# An antibody Fv against the acyl carrier protein AcpK

The surface covered by this binder was a largely helical face of AcpK, a bacterial acyl carrier protein of polyketide biosynthesis, where glutamates lie among methionines, alanines and other nonpolar side chains. All structures and effects described here came from computer prediction, and none was measured.

Target: MKREEILPLIHEAIVEVLPELDGHDFQETDSLDALGANSMDRAEIVMIVLEAMNLEIPLVDTFGPQNLGELARHLADKTAVAR

Starting Fv: VH: EVQLVQSGAEVKKPGESLKISCKGSGYTSKYTLIGWVRQMPGKGLEWMGIIELEDSLIRYSPSFQGQVTISADKSISTAYLQWSSLKASDTAMYYCARRELKLAALAFWGQGTLVTVSS VL: DIVMTQSPDSLAVSLGERATINCKSSQSLKLRLNGKNRLAWYQQKPGQPPKLLIYWASTRASGVPDRFSGSGSGTDFTLTISSLQAEDVAVYYCQQGRFLPYTFGQGTKVEIK

A model of the two together, with the target as the first chain:
């Protein structure tokens, strides 16, 4: 999957976990922390995205990205390696 | 393999304090979610609350908010359940269980700690 | 809080026969994004801690015999034991895992008839 396809999955997963953000205008430079996600929320959000991507990687392999854009690119790179 | 080992059975009197433990092995503390479940004698399972070990972020069931304290020491992979003043109605089996995010379920369970509170 | 209601409260089933347990949630457990239902089933044998049987409504946990199956979606879920064995005598619980607090059903006791 390409990062442009992953960004909408991330946005929808955020809303699944933090419904107060429904209708929020997400930016690629947003961080999950700044949006109000704690570490429990982040873990849930990323797991929902991995499930939607059908990507079976350890959660620890999703660490490092500082914003939504970086997260989308990181996960896109993981789909190329997993294949 | 993931294992959760709980502290031993307790016999207490009303008004006494108690802290029981749940020590995990075979996993890291990052994104580790430990839940506590009460089972009163002859009754069903009741979800009490959950703690995330990395940040010590705690969520309680409303029925248990203010009734117990959940805490953790991530350096030894241990979660705790604590009462400041036990009541006879606190007599129950208490389980800890690890929520697996990939399964959205309590996949690994401790053996249980029986707490008996009687005068 | 999401209310989880099981039926029946107890049932007696002959060895080798089918046991069926229903679980209803007060709200949908189906995630919009991936269509997966955050519903789990647990088995608790006498004197033992609970054991995970089924997650995502229909996926068997590791080591669970294939006579156990889960089905349903949204608010209505079913646990089926296709051919009851003596070791299946237990109390069975459903639990929702979508919204905190992650509530359990009241339990269903399964016995040999």
């Amino acid at each position: 999957m390409k990062r442009e396809e992953i960004l909408p999955l991330i946005h929808e997963a955020i809303v699944e976990v933090l419904p107060e953000l429904d209708g929020h205008d997400f930016q690629e430079t947003d961080s999950l922390d700044a949006l109000g996600a704690n570490s429990m929320d982040r873990a849930e959000i990323v797991m929902i995205v991995l499930e939607a991507m059908n990507l079976e990687i350890p959660l620890v392999d999703t660490f490092g990205p500082q914003n939504l854009g970086e997260l989308a690119r990181h996960l896109a790179d993981k789909t190329a390696v997993a294949r | 393999e993931v294992q959760l080992v709980q502290s031993g059975a307790e016999v207490k009197k009303p008004g006494e304090s108690l802290k029981i433990s749940c020590k995990g092995s075979g996993y890291t503390s990052k994104y580790t979610l430990i839940g506590w479940v009460r089972q009163m004698p002859g009754k069903g399972l009741e979800w009490m609350g959950i703690i995330e070990l990395e940040d010590s972020l705690i969520r309680y069931s409303p029925s248990f908010q203010g009734q117990v304290t959940i805490s953790a020491d991530k350096s030894i992979s241990t979660a705790y359940l604590q009462w400041s003043s036990l009541k006879a109605s606190d007599t129950a089996m208490y389980y800890c269980a690890r929520r697996e995010l990939k399964l959205a379920a309590l996949a690994f369970w401790g053996q249980g700690t029986l707490v008996t509170v009687s005068s | 809080d999401i209310v989880m209601t099981q039926s029946p409260d107890s049932l007696a089933v002959s060895l080798g026969e089918r046991a069926t347990i229903n679980c209803k949630s007060s709200q949908s457990l189906k995630l919009r994004l991936n269509g997966k239902n955050r519903l789990a089933w647990y088995q608790q044998k006498p004197g033992q801690p609970p054991k995970l049987l089924i997650y995502w409504a229909s996926t068997r946990a590791s080591g669970v015999p294939d006579r156990f199956s889960g089905s349903g979606s949204g608010t209505d879920f079913t646990l089926t034991i296709s051919s009851l064995q003596a070791e299946d005598v237990a109390v069975y619980y459903c639990q929702q895992g979508r919204f905190l607090p992650y509530t359990f059903g009241q339990g269903t006791k399964v016995e040999i008839k």

Binder residues carry H: or L: for the heavy or light chain, numbered sequentially along each; target residues have no prefix. In the starting model, the light chain lay over E16, I48 and E51, the heavy chain covered M40, A43 and M47, and both reached E44. Each design was built on, and compared with, the best so far: the incumbent.

## 1. L:R38L

Once L:R38L was introduced, the Fv became a much weaker binder in the prediction. The arginine, in CDR-L1, had formed a salt bridge with E44, which leucine cannot do. The variant could not be placed reliably on the target, so blaming the lost charge pair is an inference.

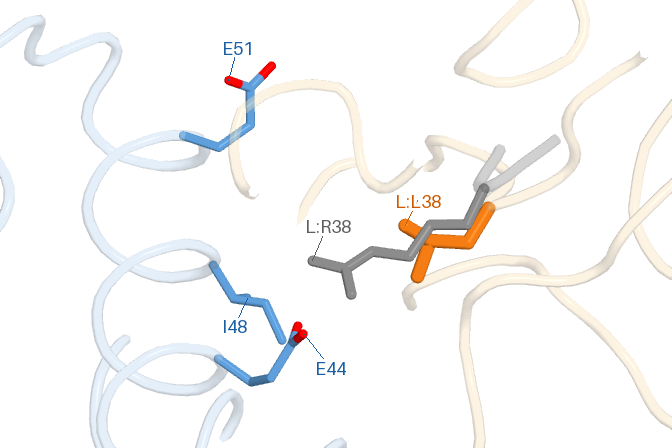
L:R38L near E44, I48 and E51, with the old side chain gray, the new one orange and target residues blue. Here and below, any dashes link polar atoms that lie close in one sampled model; some don't hold up in repeat predictions, and the text doesn't count them.

## 2. H:Y31K

For H:Y31K, the bottom line was far poorer predicted binding. The CDR-H1 tyrosine had rested against A43, L59 and F63, a nonpolar patch that probably suits a ring better than a flexible, charged chain. No dependable complex emerged to show where the lysine went.

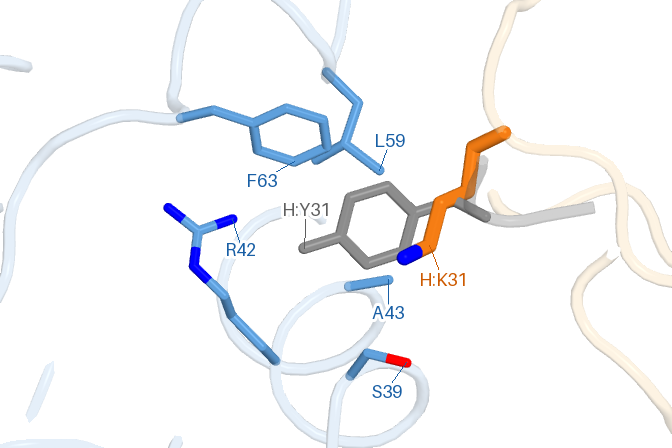
H:Y31K beside A43, L59 and F63.

## 3. H:S56N/H:L101R

H:S56N/H:L101R seemed to hurt modelled binding badly. H:S56 in CDR-H2 had made no consistent contact, whereas H:L101 in CDR-H3 had packed against E44 and M47. Putting a charge into that packing site is the likelier cause, but the substitutions were not separated and the pose was uncertain.

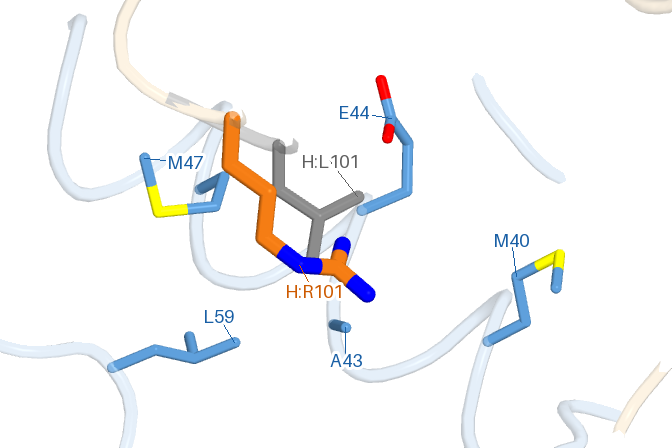
H:L101R among A43, E44 and M47.

## 4. H:R99E/L:R32S

Against the incumbent, the computed outcome for H:R99E/L:R32S was a large loss. H:R99 had paired with E44, so glutamate there would set like charges together. L:R32 had held E16 through a salt bridge and a backbone hydrogen bond, and serine cannot supply the bridge. With no trustworthy pose, either change could have been responsible.

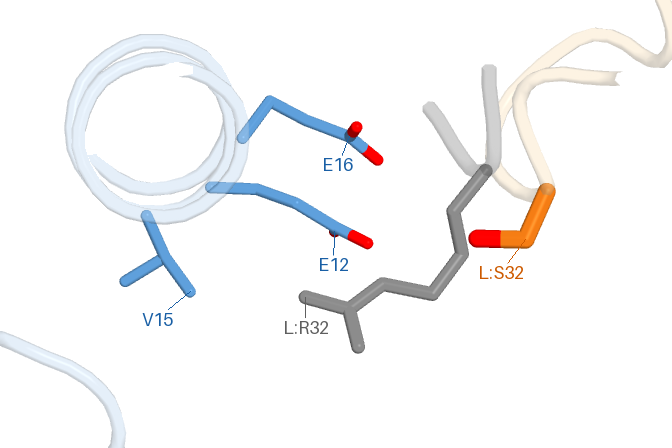
L:R32S near E12, V15 and E16, with the variant laid onto the earlier design's pose.

## 5. H:Y31A/L:R38K

The H:Y31A/L:R38K variant, modelled with the target, was seemingly a far weaker binder. Alanine removed the ring that had covered A43, L59 and F63. Lysine kept the charge that had faced E44, but with less reach and fewer hydrogen-bond donors than arginine. The complex was again unresolved, and the starting design remained the incumbent.

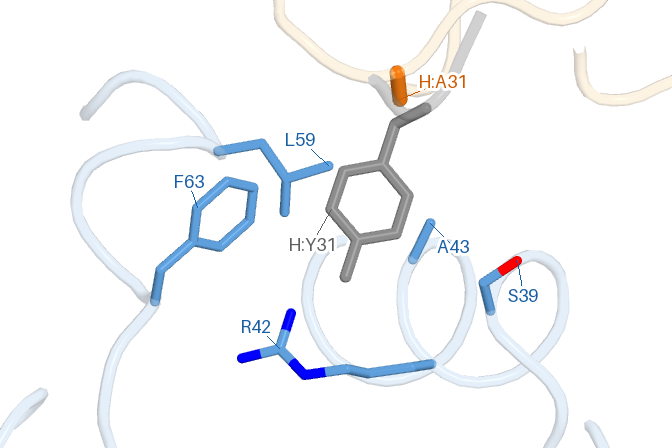
H:Y31A near A43, L59 and F63, with the variant superimposed on the earlier design's pose.

## 6. L:N34L/L:F99R

Introducing L:N34L/L:F99R raised predicted binding greatly. In CDR-L1, L:N34 had hydrogen-bonded to E51; leucine instead packed against I48, E51 and A52. In CDR-L3, L:F99 had lacked a stable contact, while arginine hydrogen-bonded to the E16 backbone and lay against P19.

Elsewhere, salt bridges appeared from H:K102 to E56 and from L:K36 to E51, and L:R98 gained a hydrogen bond to the E16 backbone. This design alone could not apportion the credit. Both substitutions were carried forward.

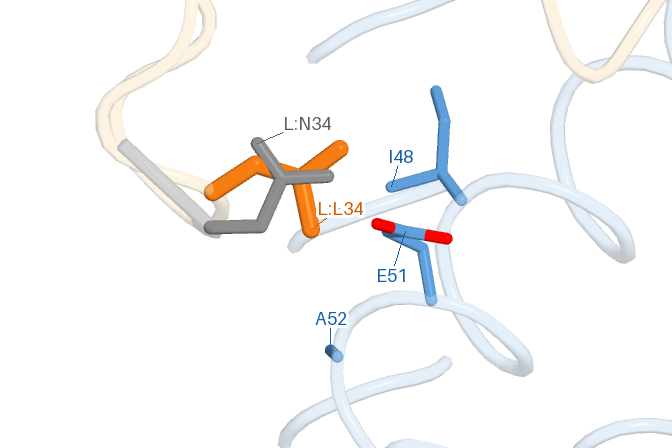
L:N34L against I48, E51 and A52.

## 7. H:L101F

With H:L101F in place, the Fv became a weaker predicted binder. Phenylalanine touched A43, E44 and M47, just as leucine did in the incumbent, so the contacts do not explain the loss. A rigid ring may simply fit this stretch of helix less well.

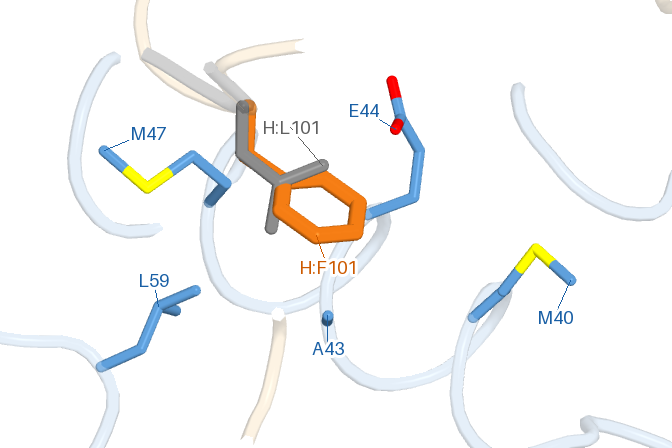
H:L101F beside A43, E44 and M47.

## 8. L:L34N

The reversion L:L34N came down to poorer computed binding. Asparagine recovered its hydrogen bond to E51 but gave up the packing on I48 and A52. The H:K102 and L:K36 salt bridges also disappeared, as did the contact of H:L101 with M47. This isolated a benefit of the leucine, whose nonpolar fit apparently helped seat the neighboring loops.

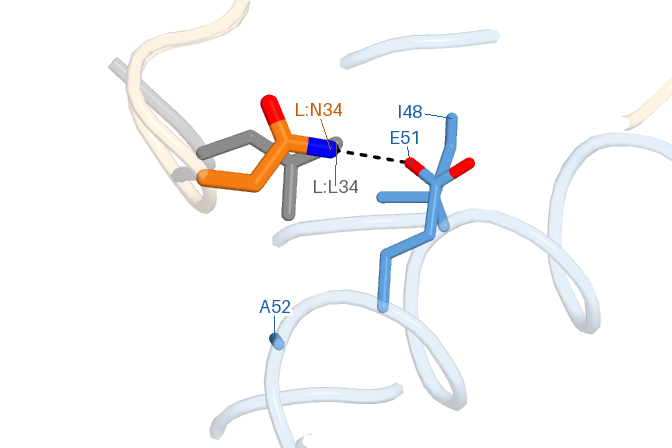
L:L34N near I48, E51 and A52.

## 9. H:Y31P/L:R99F

H:Y31P/L:R99F appeared to harm binding in the model. Proline kept A43 but lost L59, and the restored phenylalanine only grazed E16, without the arginine's hydrogen bond or P19 contact. H:E52 gained a hydrogen bond to S39, but L:L33 and L:R98 lost their backbone-mediated bonds with E16, and H:K102 let go of E56. Either substitution could have contributed.

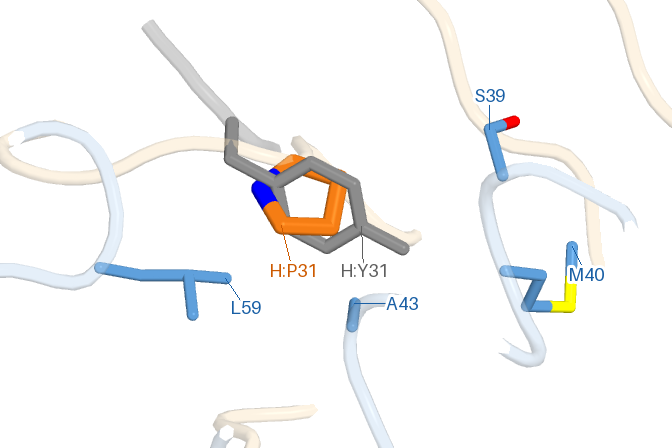
H:Y31P near S39, A43 and L59.

## 10. L:L31N

Relative to the incumbent, L:L31N was a large predicted loss. This CDR-L1 leucine had spanned E16 and I48, whereas asparagine reached only E16. L:L33 came away from A13, and the backbone-mediated bonds of L:L33 and L:R98 with E16 vanished. I infer that the leucine anchored the loop between the helices bearing E16 and I48.

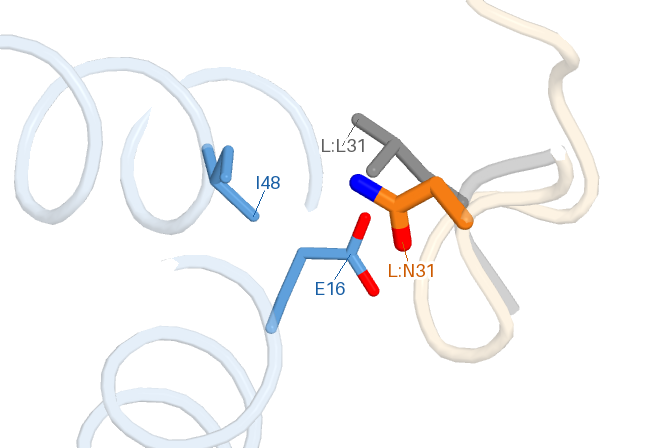
L:L31N with E16 and I48.

## 11. L:R98K

Modelled in complex, the L:R98K variant seemed no different as a binder. Yet lysine kept neither the arginine's salt bridge with E16 nor its hydrogen bond to that residue's backbone, and L:L33 lost its bond there too. These polar contacts were apparently dispensable, which points to lost packing as the main trouble in design 10. The incumbent kept its arginine.

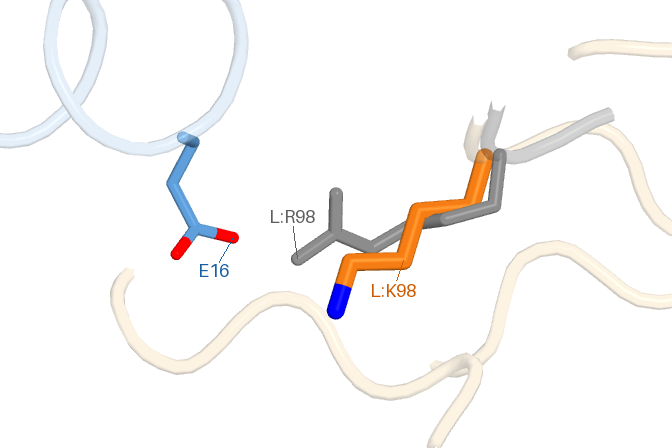
L:R98K near E16.

## 12. H:K30G

Introducing H:K30G increased predicted binding. The CDR-H1 lysine had only brushed V60, and glycine made similarly marginal contact with V60 and F63, too little to explain the gain. Removing a charge beside nonpolar residues, or freeing the backbone next to H:Y31, may have helped. This design became the incumbent.

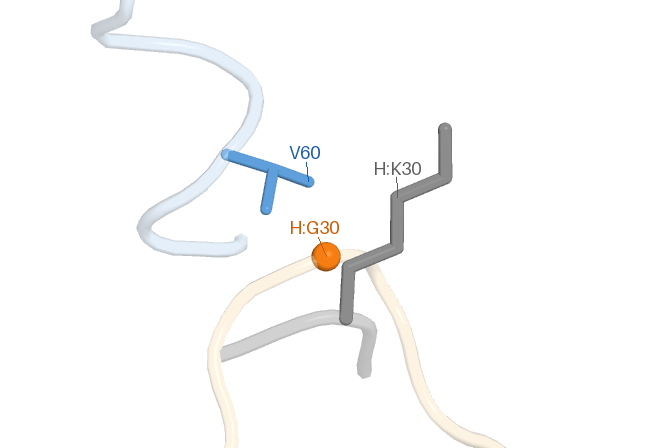
H:K30G near V60.

## 13. H:L57V/H:L101F

Once H:L57V/H:L101F was introduced, the Fv was expected to bind more weakly. In CDR-H2, the shorter valine kept M40 but no longer reached N38, while phenylalanine met the same residues as H:L101. A new salt bridge from H:R59 to D41 did not compensate. Since H:L101F had already been unfavorable alone, the valine's effect remained unclear.

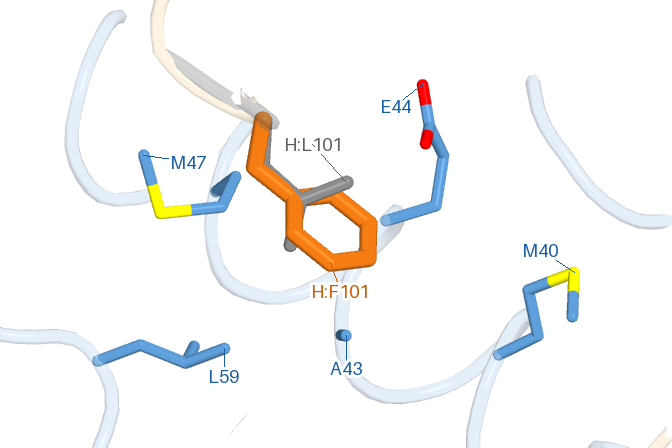
H:L101F with M40, A43, E44 and M47.

## 14. H:L101F/L:R32K

The verdict on H:L101F/L:R32K was poorer modelled binding. L:R32 now held E16 only through its backbone, and lysine preserved that bond, as one would expect of a main-chain interaction. Phenylalanine again kept the leucine's partners, and its earlier showing made it the likelier cause.

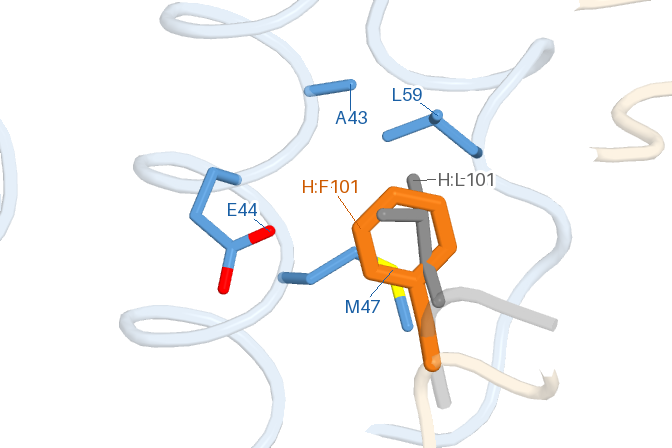
H:L101F against A43, E44 and M47.

## 15. H:L101F

H:L101F, alone on the new incumbent, again seemed to hurt predicted binding. Its partners were still A43, E44 and M47. The ring had now been unfavorable in both backgrounds, and could by itself account for the losses in designs 13 and 14.

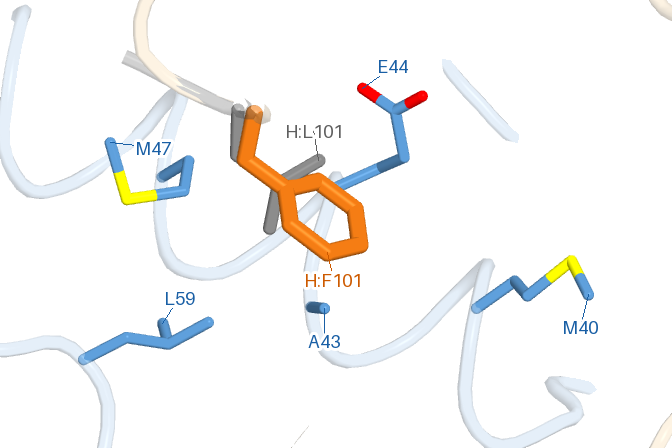
H:L101F near M40, A43, E44 and M47.

## 16. L:K30T

The computed outcome for L:K30T, compared with the incumbent, was a wash. Lysine and threonine alike scarcely touched E16, suggesting that a charge at this CDR-L1 position added little. The substitution was not kept.

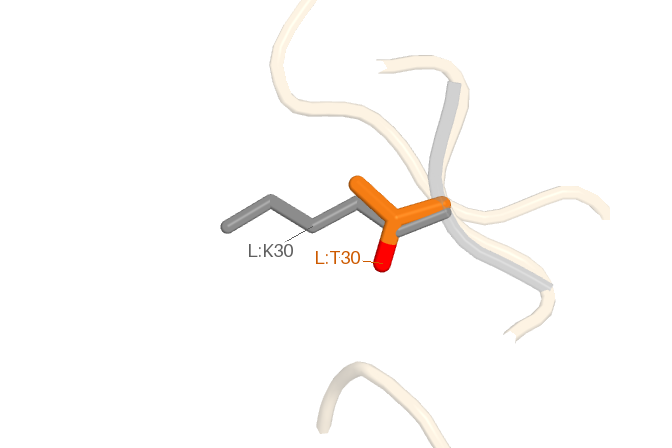
L:K30T, with no target residue close enough to be drawn.

## What the predictions favor

The best overall was design 12, carrying H:K30G/L:N34L/L:F99R. It had a confidently modelled interface and was predicted to bind far better than the start.

Final Fv: VH: EVQLVQSGAEVKKPGESLKISCKGSGYTSGYTLIGWVRQMPGKGLEWMGIIELEDSLIRYSPSFQGQVTISADKSISTAYLQWSSLKASDTAMYYCARRELKLAALAFWGQGTLVTVSS VL: DIVMTQSPDSLAVSLGERATINCKSSQSLKLRLLGKNRLAWYQQKPGQPPKLLIYWASTRASGVPDRFSGSGSGTDFTLTISSLQAEDVAVYYCQQGRRLPYTFGQGTKVEIK

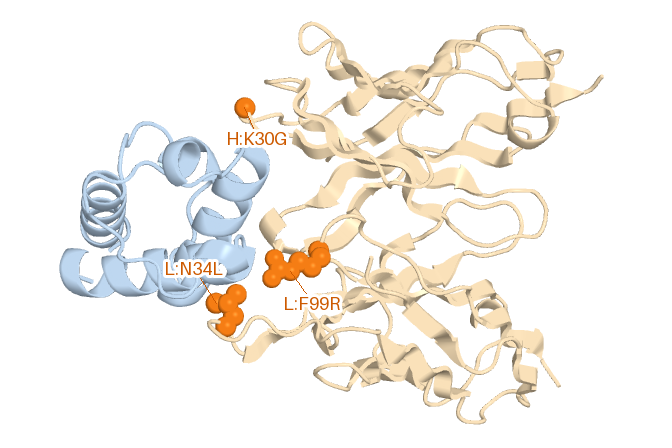
The final complex, with the target pale blue, the binder pale orange and side chains that differ from the start as orange spheres.

The predictions favored aliphatic packing on this acidic face: leucines at L:31 and L:34 around I48, and leucine at H:101 against A43, E44 and M47. They also favored keeping tyrosine at H:31 over A43 and L59, with glycine before it. M40 was covered by H:L33, H:I50, H:L57 and H:R59, though none was tested alone.

Positive charge appeared most useful at E44, met by L:R38 and H:R99, with H:R99 changed only as part of a pair. Lysines at L:36 and H:102 complemented E51 and E56. Near E16, the best design had arginine at L:99, whose separate contribution was never isolated, while L:R98 and L:K30 tolerated the replacements tried.

The changes to avoid, by these models, were asparagine at L:31 or L:34, phenylalanine at H:101, lysine at H:31 and removal of the charge at L:38.